Substitutions in a minibinder against a Methanosarcinales macroglobulin domain

The surface the binder covers is mostly beta strand, with a few adjoining loops and the target's N-terminal segment, and it mixes charged side chains with hydrophobic ones. The target is a macroglobulin domain-containing protein from a Methanosarcinales archaeon, and the sequence here may be just one domain of it.

Target: MREYDAGETAYIEIETRDKYDDLVDPSSVTIDIFDTNGNKVSTGSAARKGTGNYFYTYTIPATAVSASTYTAKATVINSSDFVTIKRARFKVRR

Starting binder, 91 residues: QSPQQILQELKASLQRNLAKQAKQTDPEDRRDTQLLIDSDRKNIGKIEKLLAAGKVQEAAAYIKKMMATSKIKMLPEGGSSSDAEVVDEDQ

Predicted starting complex, target first:
């Protein structure tokens, strides 16, 4: 599990490939960030940095509680409307 | 993997997602599962229509695009992609 200090910026990357392992652009990449209580604290579209490569940033509040856990949820919809939902957790270490 | 095999896998996925949603109480989880159900139904319908029309190559091309994979990575602040932590939690 990735750890950050309160006030740091979590950098979330999404990589999308076809079944031949080639990078491919989806129709949309939506990021939702949930705090340790399950509250949605951020949402938006991931920005494209290249074919099949997307990113999203979330700045952790300076007041975030030590050892609290956040969830980044990526909802990826491809050009055939196939839906993939991926989650990554990260933790406030101090 | 043939279009017919993929179609059977999608039908199994749809049934698993329907059964999963029937047991879910959290609204966010139910919304996520509904997205997967809707996707499975749409893809099943598209592939069945193409196969019924004898358009096997078009069905295969559709499946290729449908089978895209995604990975989520977390980087340290200002970090390199070589430090990325890959987490894969399929729904």
């Amino acid at each position: 599990m990735r750890e950050y200090d309160a006030g740091e910026t979590a950098y979330i990357e999404i990589e999308t490939r076809d079944k031949y392992d080639d990078l491919v652009d989806p129709s949309s990449v939506t990021i939702d960030i949930f705090d340790t209580n399950g509250n949605k604290v951020s949402t938006g579209s991931a920005a494209r940095k290249g074919t099949g490569n997307y990113f999203y940033t979330y700045t952790i509040p300076a007041t975030a509680v030590s050892a609290s856990t956040y969830t980044a949820k990526a909802t990826v919809i491809n050009s055939s409307d196939f839906v993939t939902i991926k989650r990554a957790r990260f933790k406030v270490r101090r | 993997q043939s279009p017919q095999q993929i179609l059977q896998e999608l039908k199994a996925s749809l049934q698993r997602n329907l059964a999963k949603q029937a047991k879910q109480t959290d609204p966010e989880d139910r919304r996520d599962t509904q997205l997967l159900i809707d996707s499975d139904r749409k893809n099943i319908g598209k592939i069945e229509k193409l196969l019924a029309a004898g358009k096997v190559q078009e069905a295969a091309a559709y499946i290729k695009k449908m089978m895209a994979t995604s990975k989520i990575k977390m980087l340290p602040e200002g970090g390199s992609s070589s430090d990325a932590e890959v987490v894969d939690e399929d729904q």

None of these binders has been made or assayed, so every structure and binding effect is a prediction. Each step makes one or more substitutions in the baseline, the best design so far. The first baseline is the starting binder, which the modelling cannot place on the target with confidence.

The first step, D90Y, scores about level with the baseline. The new tyrosine, in the binder's tail, only grazes target F82, apparently too little to anchor anything, and it is not kept.

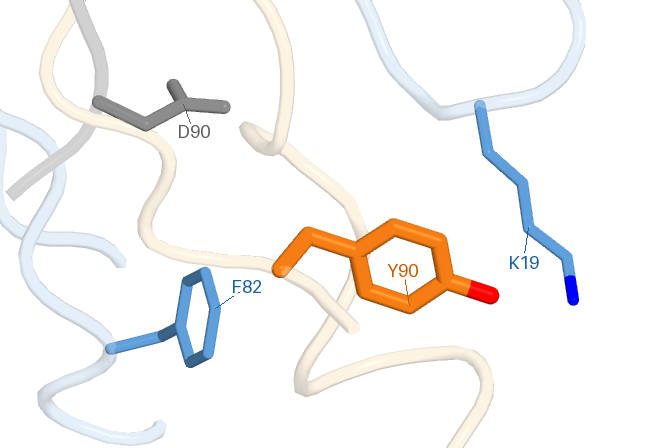
D90Y near target K19 and F82, with the old binder laid onto the new pose, the old side chain gray, the new one orange and target residues blue. Each close-up shows one of several predicted models, with close polar atoms joined by dashes; some don't hold up in repeat predictions, and the text doesn't count them.

D32Y, in the binder's second helix, also makes no real difference. Exchanging the acid for an aromatic ring leaves the placement uncertain, so there are no reliable contacts to interpret.

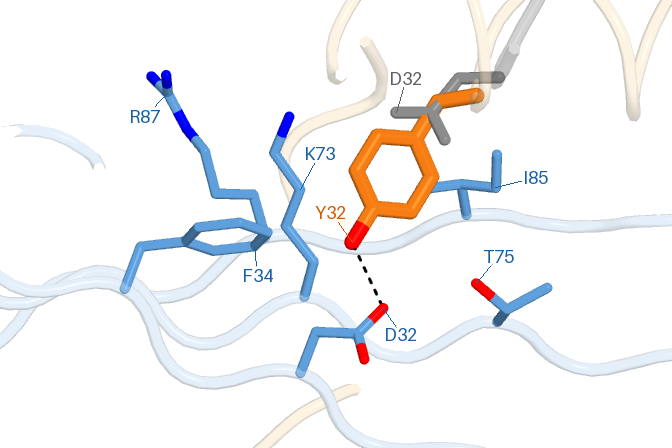
D32Y with target F34, K73, I85 and R87.

With L35Y in that helix and E85D in the tail, the binder is predicted to bind more weakly. One enlarges a hydrophobic side chain and the other shortens an acid, but without a dependable pose neither can be blamed.

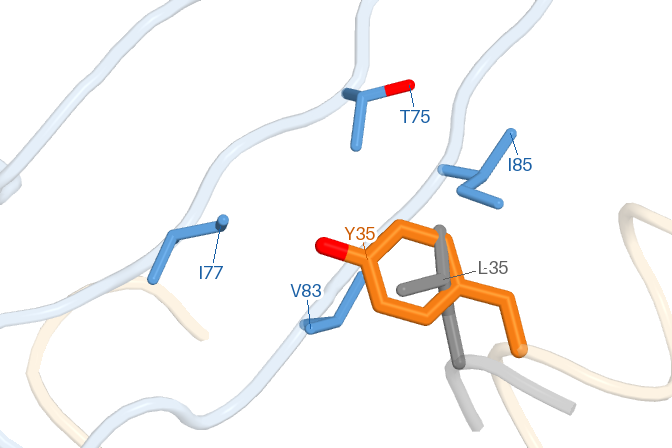
L35Y with target T75, I77, V83 and I85.

L35Q and L36G in the second helix, with K65S in the third, score below the baseline. The pose is still unresolved. Losing two leucines strips hydrophobic surface, and glycine tends to destabilize a helix, though these explanations are only guesses.

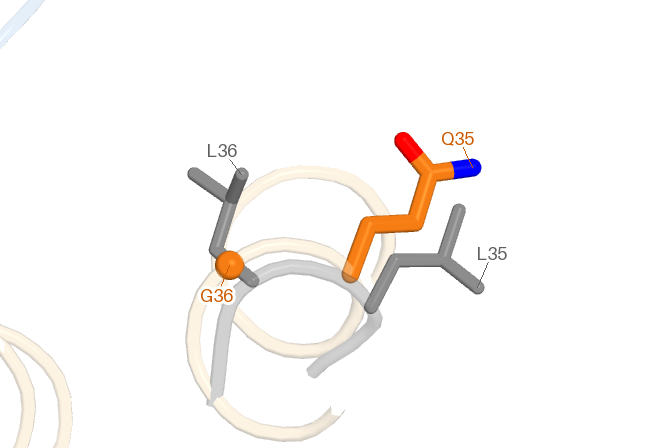
L35Q and L36G, with the old binder laid onto the new pose and no target residue close enough to draw.

E77L leaves predicted binding essentially unchanged. Making this loop position hydrophobic does not settle the binder on any site.

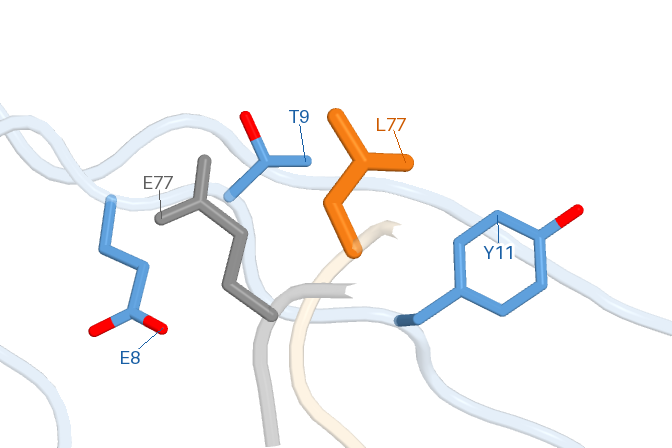
E77L with target E8, T9 and Y11.

E28Y and D32E in the second helix, together with V87Y in the tail, are predicted to bind more weakly. No trustworthy pose emerges to say why, and the starting binder remains the baseline.

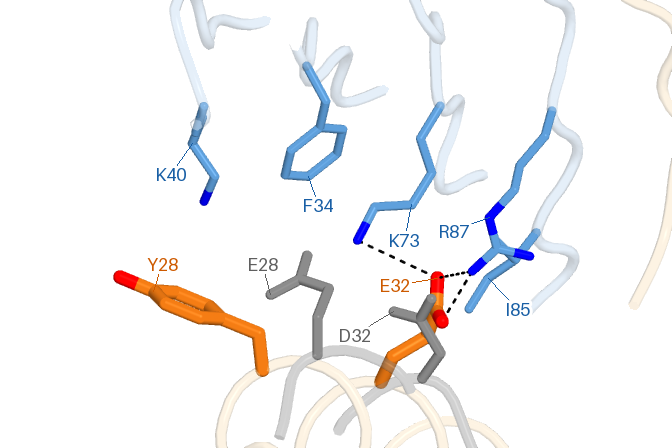
D32E and E28Y with target F34, K40, K73, I85 and R87.

Next, N43H in the second helix and K65Y in the third score far above the baseline, and both are carried forward. The binder now has a defined pose. Its H43 hydrogen bonds to the backbone of target S80 and packs against target F82, while its Y65 only brushes target N78 and S80. Histidine offers a polar nitrogen and a flat ring together, which suits a backbone group beside an aromatic side chain. That makes it the likelier contributor, although the pair is not separated here.

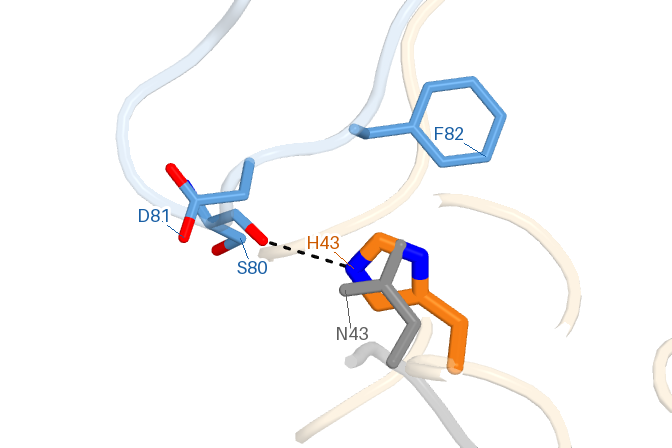
N43H with target S80, D81 and F82.

A68V, in the loop after the third helix, is predicted to bind more tightly and joins the baseline. The alanine makes only glancing contact with target T16, R17, D18, N78, F82 and T84. Valine packs properly on N78 and F82, and binder S70 now rests against target V76. The two added methyl groups probably fill space that alanine leaves open.

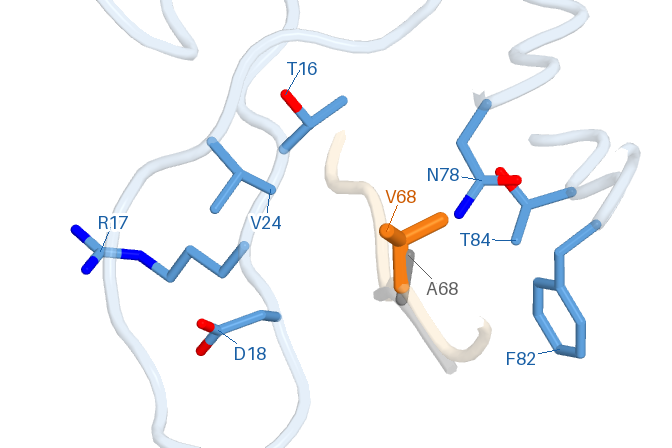
A68V with target T16, R17, D18, V24, N78, F82 and T84.

K71E in the binder's strand, with E85A and V87R in the tail, scores about the same and is not retained. Position 71 keeps its backbone pairing with target E15, though it now puts one acid near another. A85 gives up the glutamate's hydrogen bonds and packing with target M1 and R2, and R87 loses the valine's contact with target A88. That so much can go suggests these side chains contribute little.

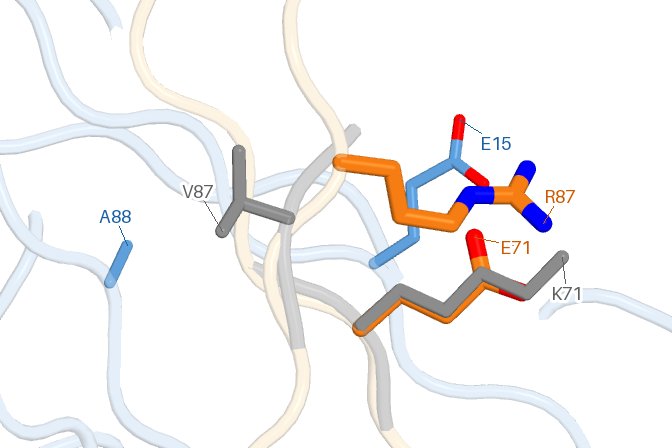
K71E and V87R with target E15 and A88.

S70W, P76W and E85M together score far below the baseline, and the pose becomes uncertain again. In the baseline, binder S70 packs on target V76 and hydrogen bonds to T84, binder P76 lies against target R2, and binder E85 holds target M1 and R2. Since E85 has already been replaced without obvious cost, crowding by one or both tryptophans is the more plausible cause.

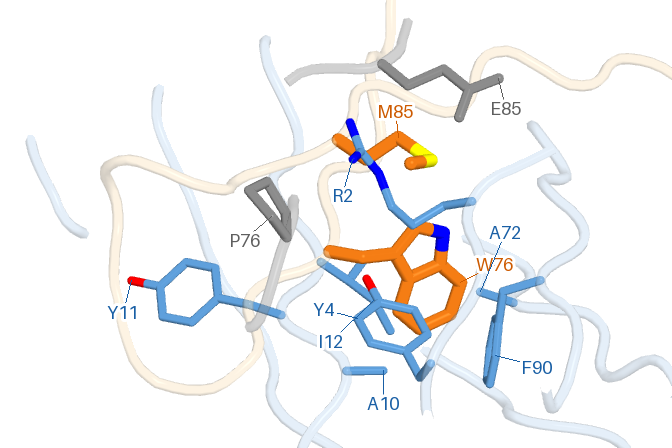
P76W and E85M, with the variant laid onto the earlier pose, near target R2, Y4, A10, Y11, I12, A72 and F90.

I72Y alone is predicted to bind much more weakly. The isoleucine, in the binder's strand, packs on target I12, A72, K86 and A88. Tyrosine keeps those neighbors, reaches I14, A74 and R87, and adds hydrogen bonds to the target backbone. Yet binder S70 loses target V76 and T84, and binder M74 loses target Y4. The ring seems to fit only by displacing the strand on either side, so more contacts at one residue need not mean a better interface.

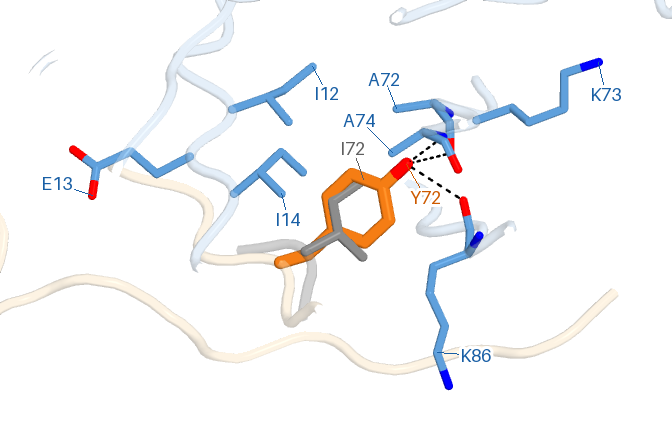
I72Y with target I12, E13, I14, A72, K73, A74 and K86.

E77P with V87E scores level with the baseline and is set aside. The proline keeps the glutamate's packing on target E8 and adds Y4, while position 87 leaves target A88 and just skims R2. The effects may cancel, or both may be small.

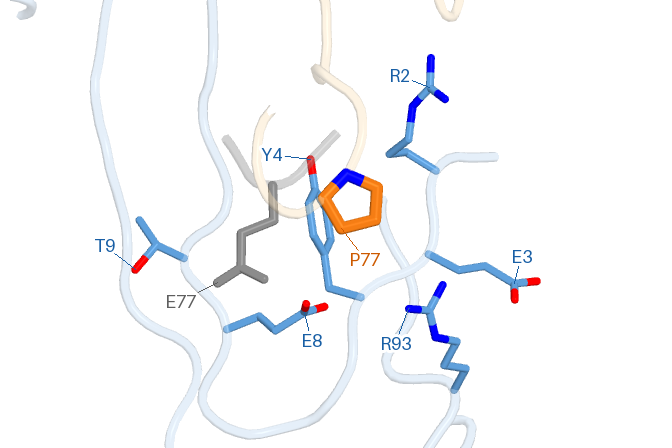
E77P with target R2, E3, Y4, E8, T9 and R93.

Predicted binding is also unchanged for L75F with D83G, neither of which is kept. Like the leucine, F75 packs on target Y11 and E13 and makes backbone hydrogen bonds to Y4 and Y11. G83 keeps the backbone bond to target R2. Binder I72 shifts from target I12 and A72 toward A74. Both substituted positions bond through the main chain, which may explain their tolerance.

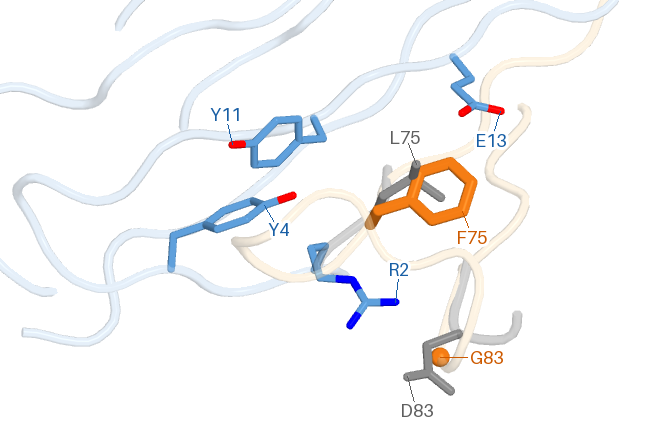
L75F and D83G with target R2, Y4, Y11 and E13.

The combination of L36F, K73V and E77Y falls far below the baseline. Binder F36 packs on target V83 and I85 as leucine does, but nearby binder S39 swaps its hydrogen bond from the backbone of target V83 to that of D81, hinting that the helix moves. Binder V73 keeps its backbone pairing with target E13 but loses the lysine's salt bridge to E15. Binder Y77 still packs on target E8. The shifted helix and the lost charge pair are both suspects.

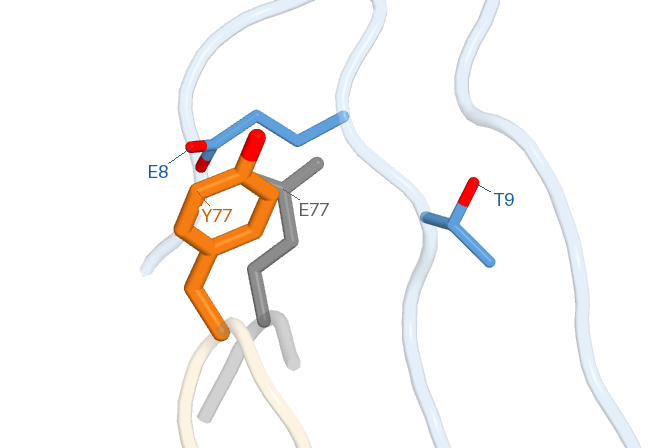
E77Y with target E8 and T9.

Y65K, M66H and E77P are predicted to bind more tightly, and all three enter the baseline. The restored lysine makes backbone hydrogen bonds to target N78 and S79, where tyrosine has only fleeting contact. H66 keeps the methionine's backbone bond to N78 and trades packing on F82 for packing on S79 and S80, with a hydrogen bond to S79. P77 again adds target Y4 to E8. Elsewhere, binder E9 pairs with target K19, L36 reaches target T84 and K42 bonds to target S80, although binder Q1 and E28 lose contacts. As E77P brought no net gain earlier, a better polar match at 65 and 66 is the likely explanation, but no substitution is isolated.

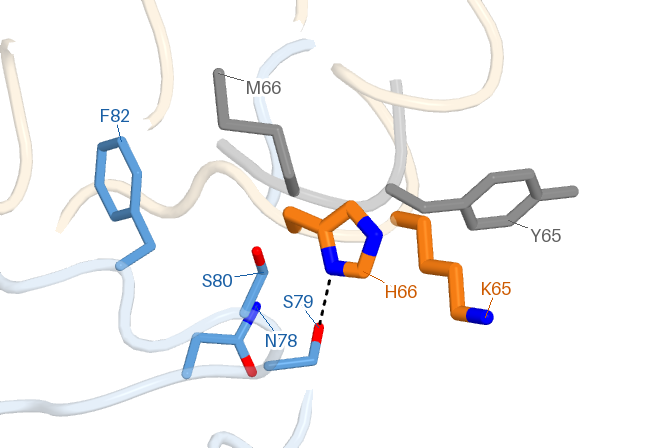
M66H and Y65K with target N78, S79, S80 and F82.

H66Y, S70M and E89D score about even with this baseline, which stays. M70 exchanges the serine's hydrogen bond to target T84 for broad packing on I14, A74, V76, T84, I85 and K86. Against that, Y66 and its neighbor K65 lose their hydrogen bonds to target S79, and D89 gives up backbone pairing with target R87 and a salt bridge to R89, packing on K86 instead. Gains and losses may offset each other.

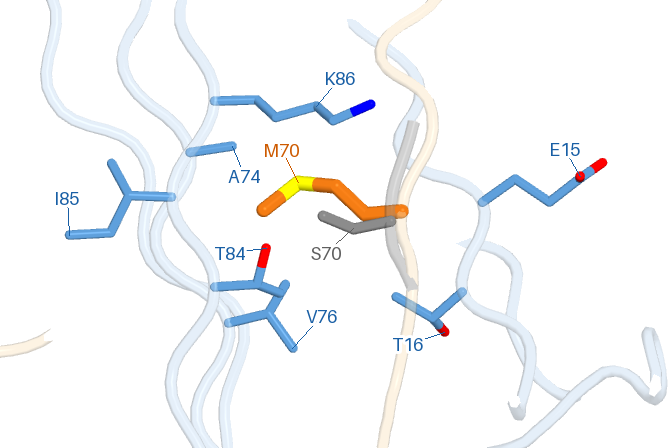
S70M with target E15, T16, A74, V76, T84, I85 and K86.

L36F with K65A is predicted to bind far more weakly. A65 keeps the backbone bond to target N78 but not to S79. F36 touches the same target V83, T84 and I85 as leucine, yet binder S39 comes off V83 and binder D32 stops packing on target K73. Both variants carrying L36F fare badly and disturb S39, suggesting that the ring props the helix out of position, though it is never tried alone.

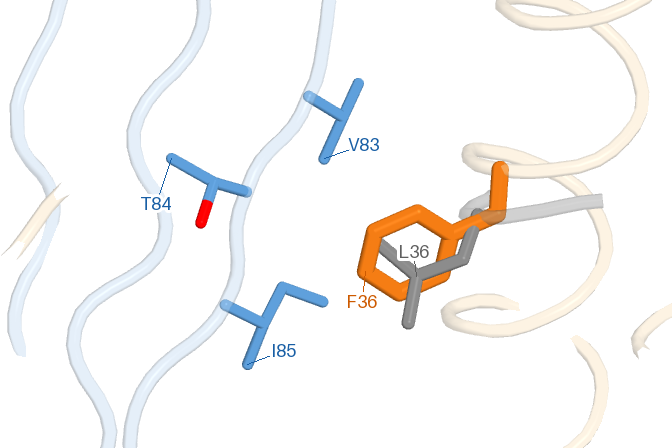
L36F with target V83, T84 and I85.

The best design overall scores far above the start and has a confident predicted interface. It carries N43H, M66H, A68V and E77P, with position 65 back at lysine.

Final binder: QSPQQILQELKASLQRNLAKQAKQTDPEDRRDTQLLIDSDRKHIGKIEKLLAAGKVQEAAAYIKKHMVTSKIKMLPPGGSSSDAEVVDEDQ

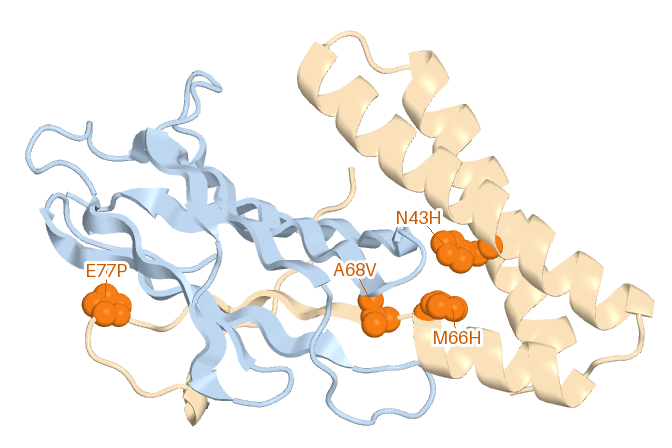
The final complex, with the target pale blue, the binder pale orange and side chains that differ from the start as orange spheres.

The predictions favor a binder that pairs its backbone, from T69 to L75, with target R17, E15, E13 and Y11. Along that strand, position 72 wants a compact hydrophobic side chain such as isoleucine, M74 lies against target Y4, I12 and F90, and K73 supplies a positive charge for target E15. Around target N78 to F82, the favored set is histidine at binder 43 and 66, for packing combined with hydrogen bonding, and valine at 68. The second helix does best with leucine at 36 against target V83 to I85, flanked by S39 and by D32, which pairs with target K73 and R87.

Binder positions 71 and 75 and much of the tail look forgiving, and 70 accommodates a flexible methionine. What the predictions argue against is a large ring where the fit is already close: most clearly tyrosine at 72, probably phenylalanine at 36, and possibly tryptophan at 70 or 76.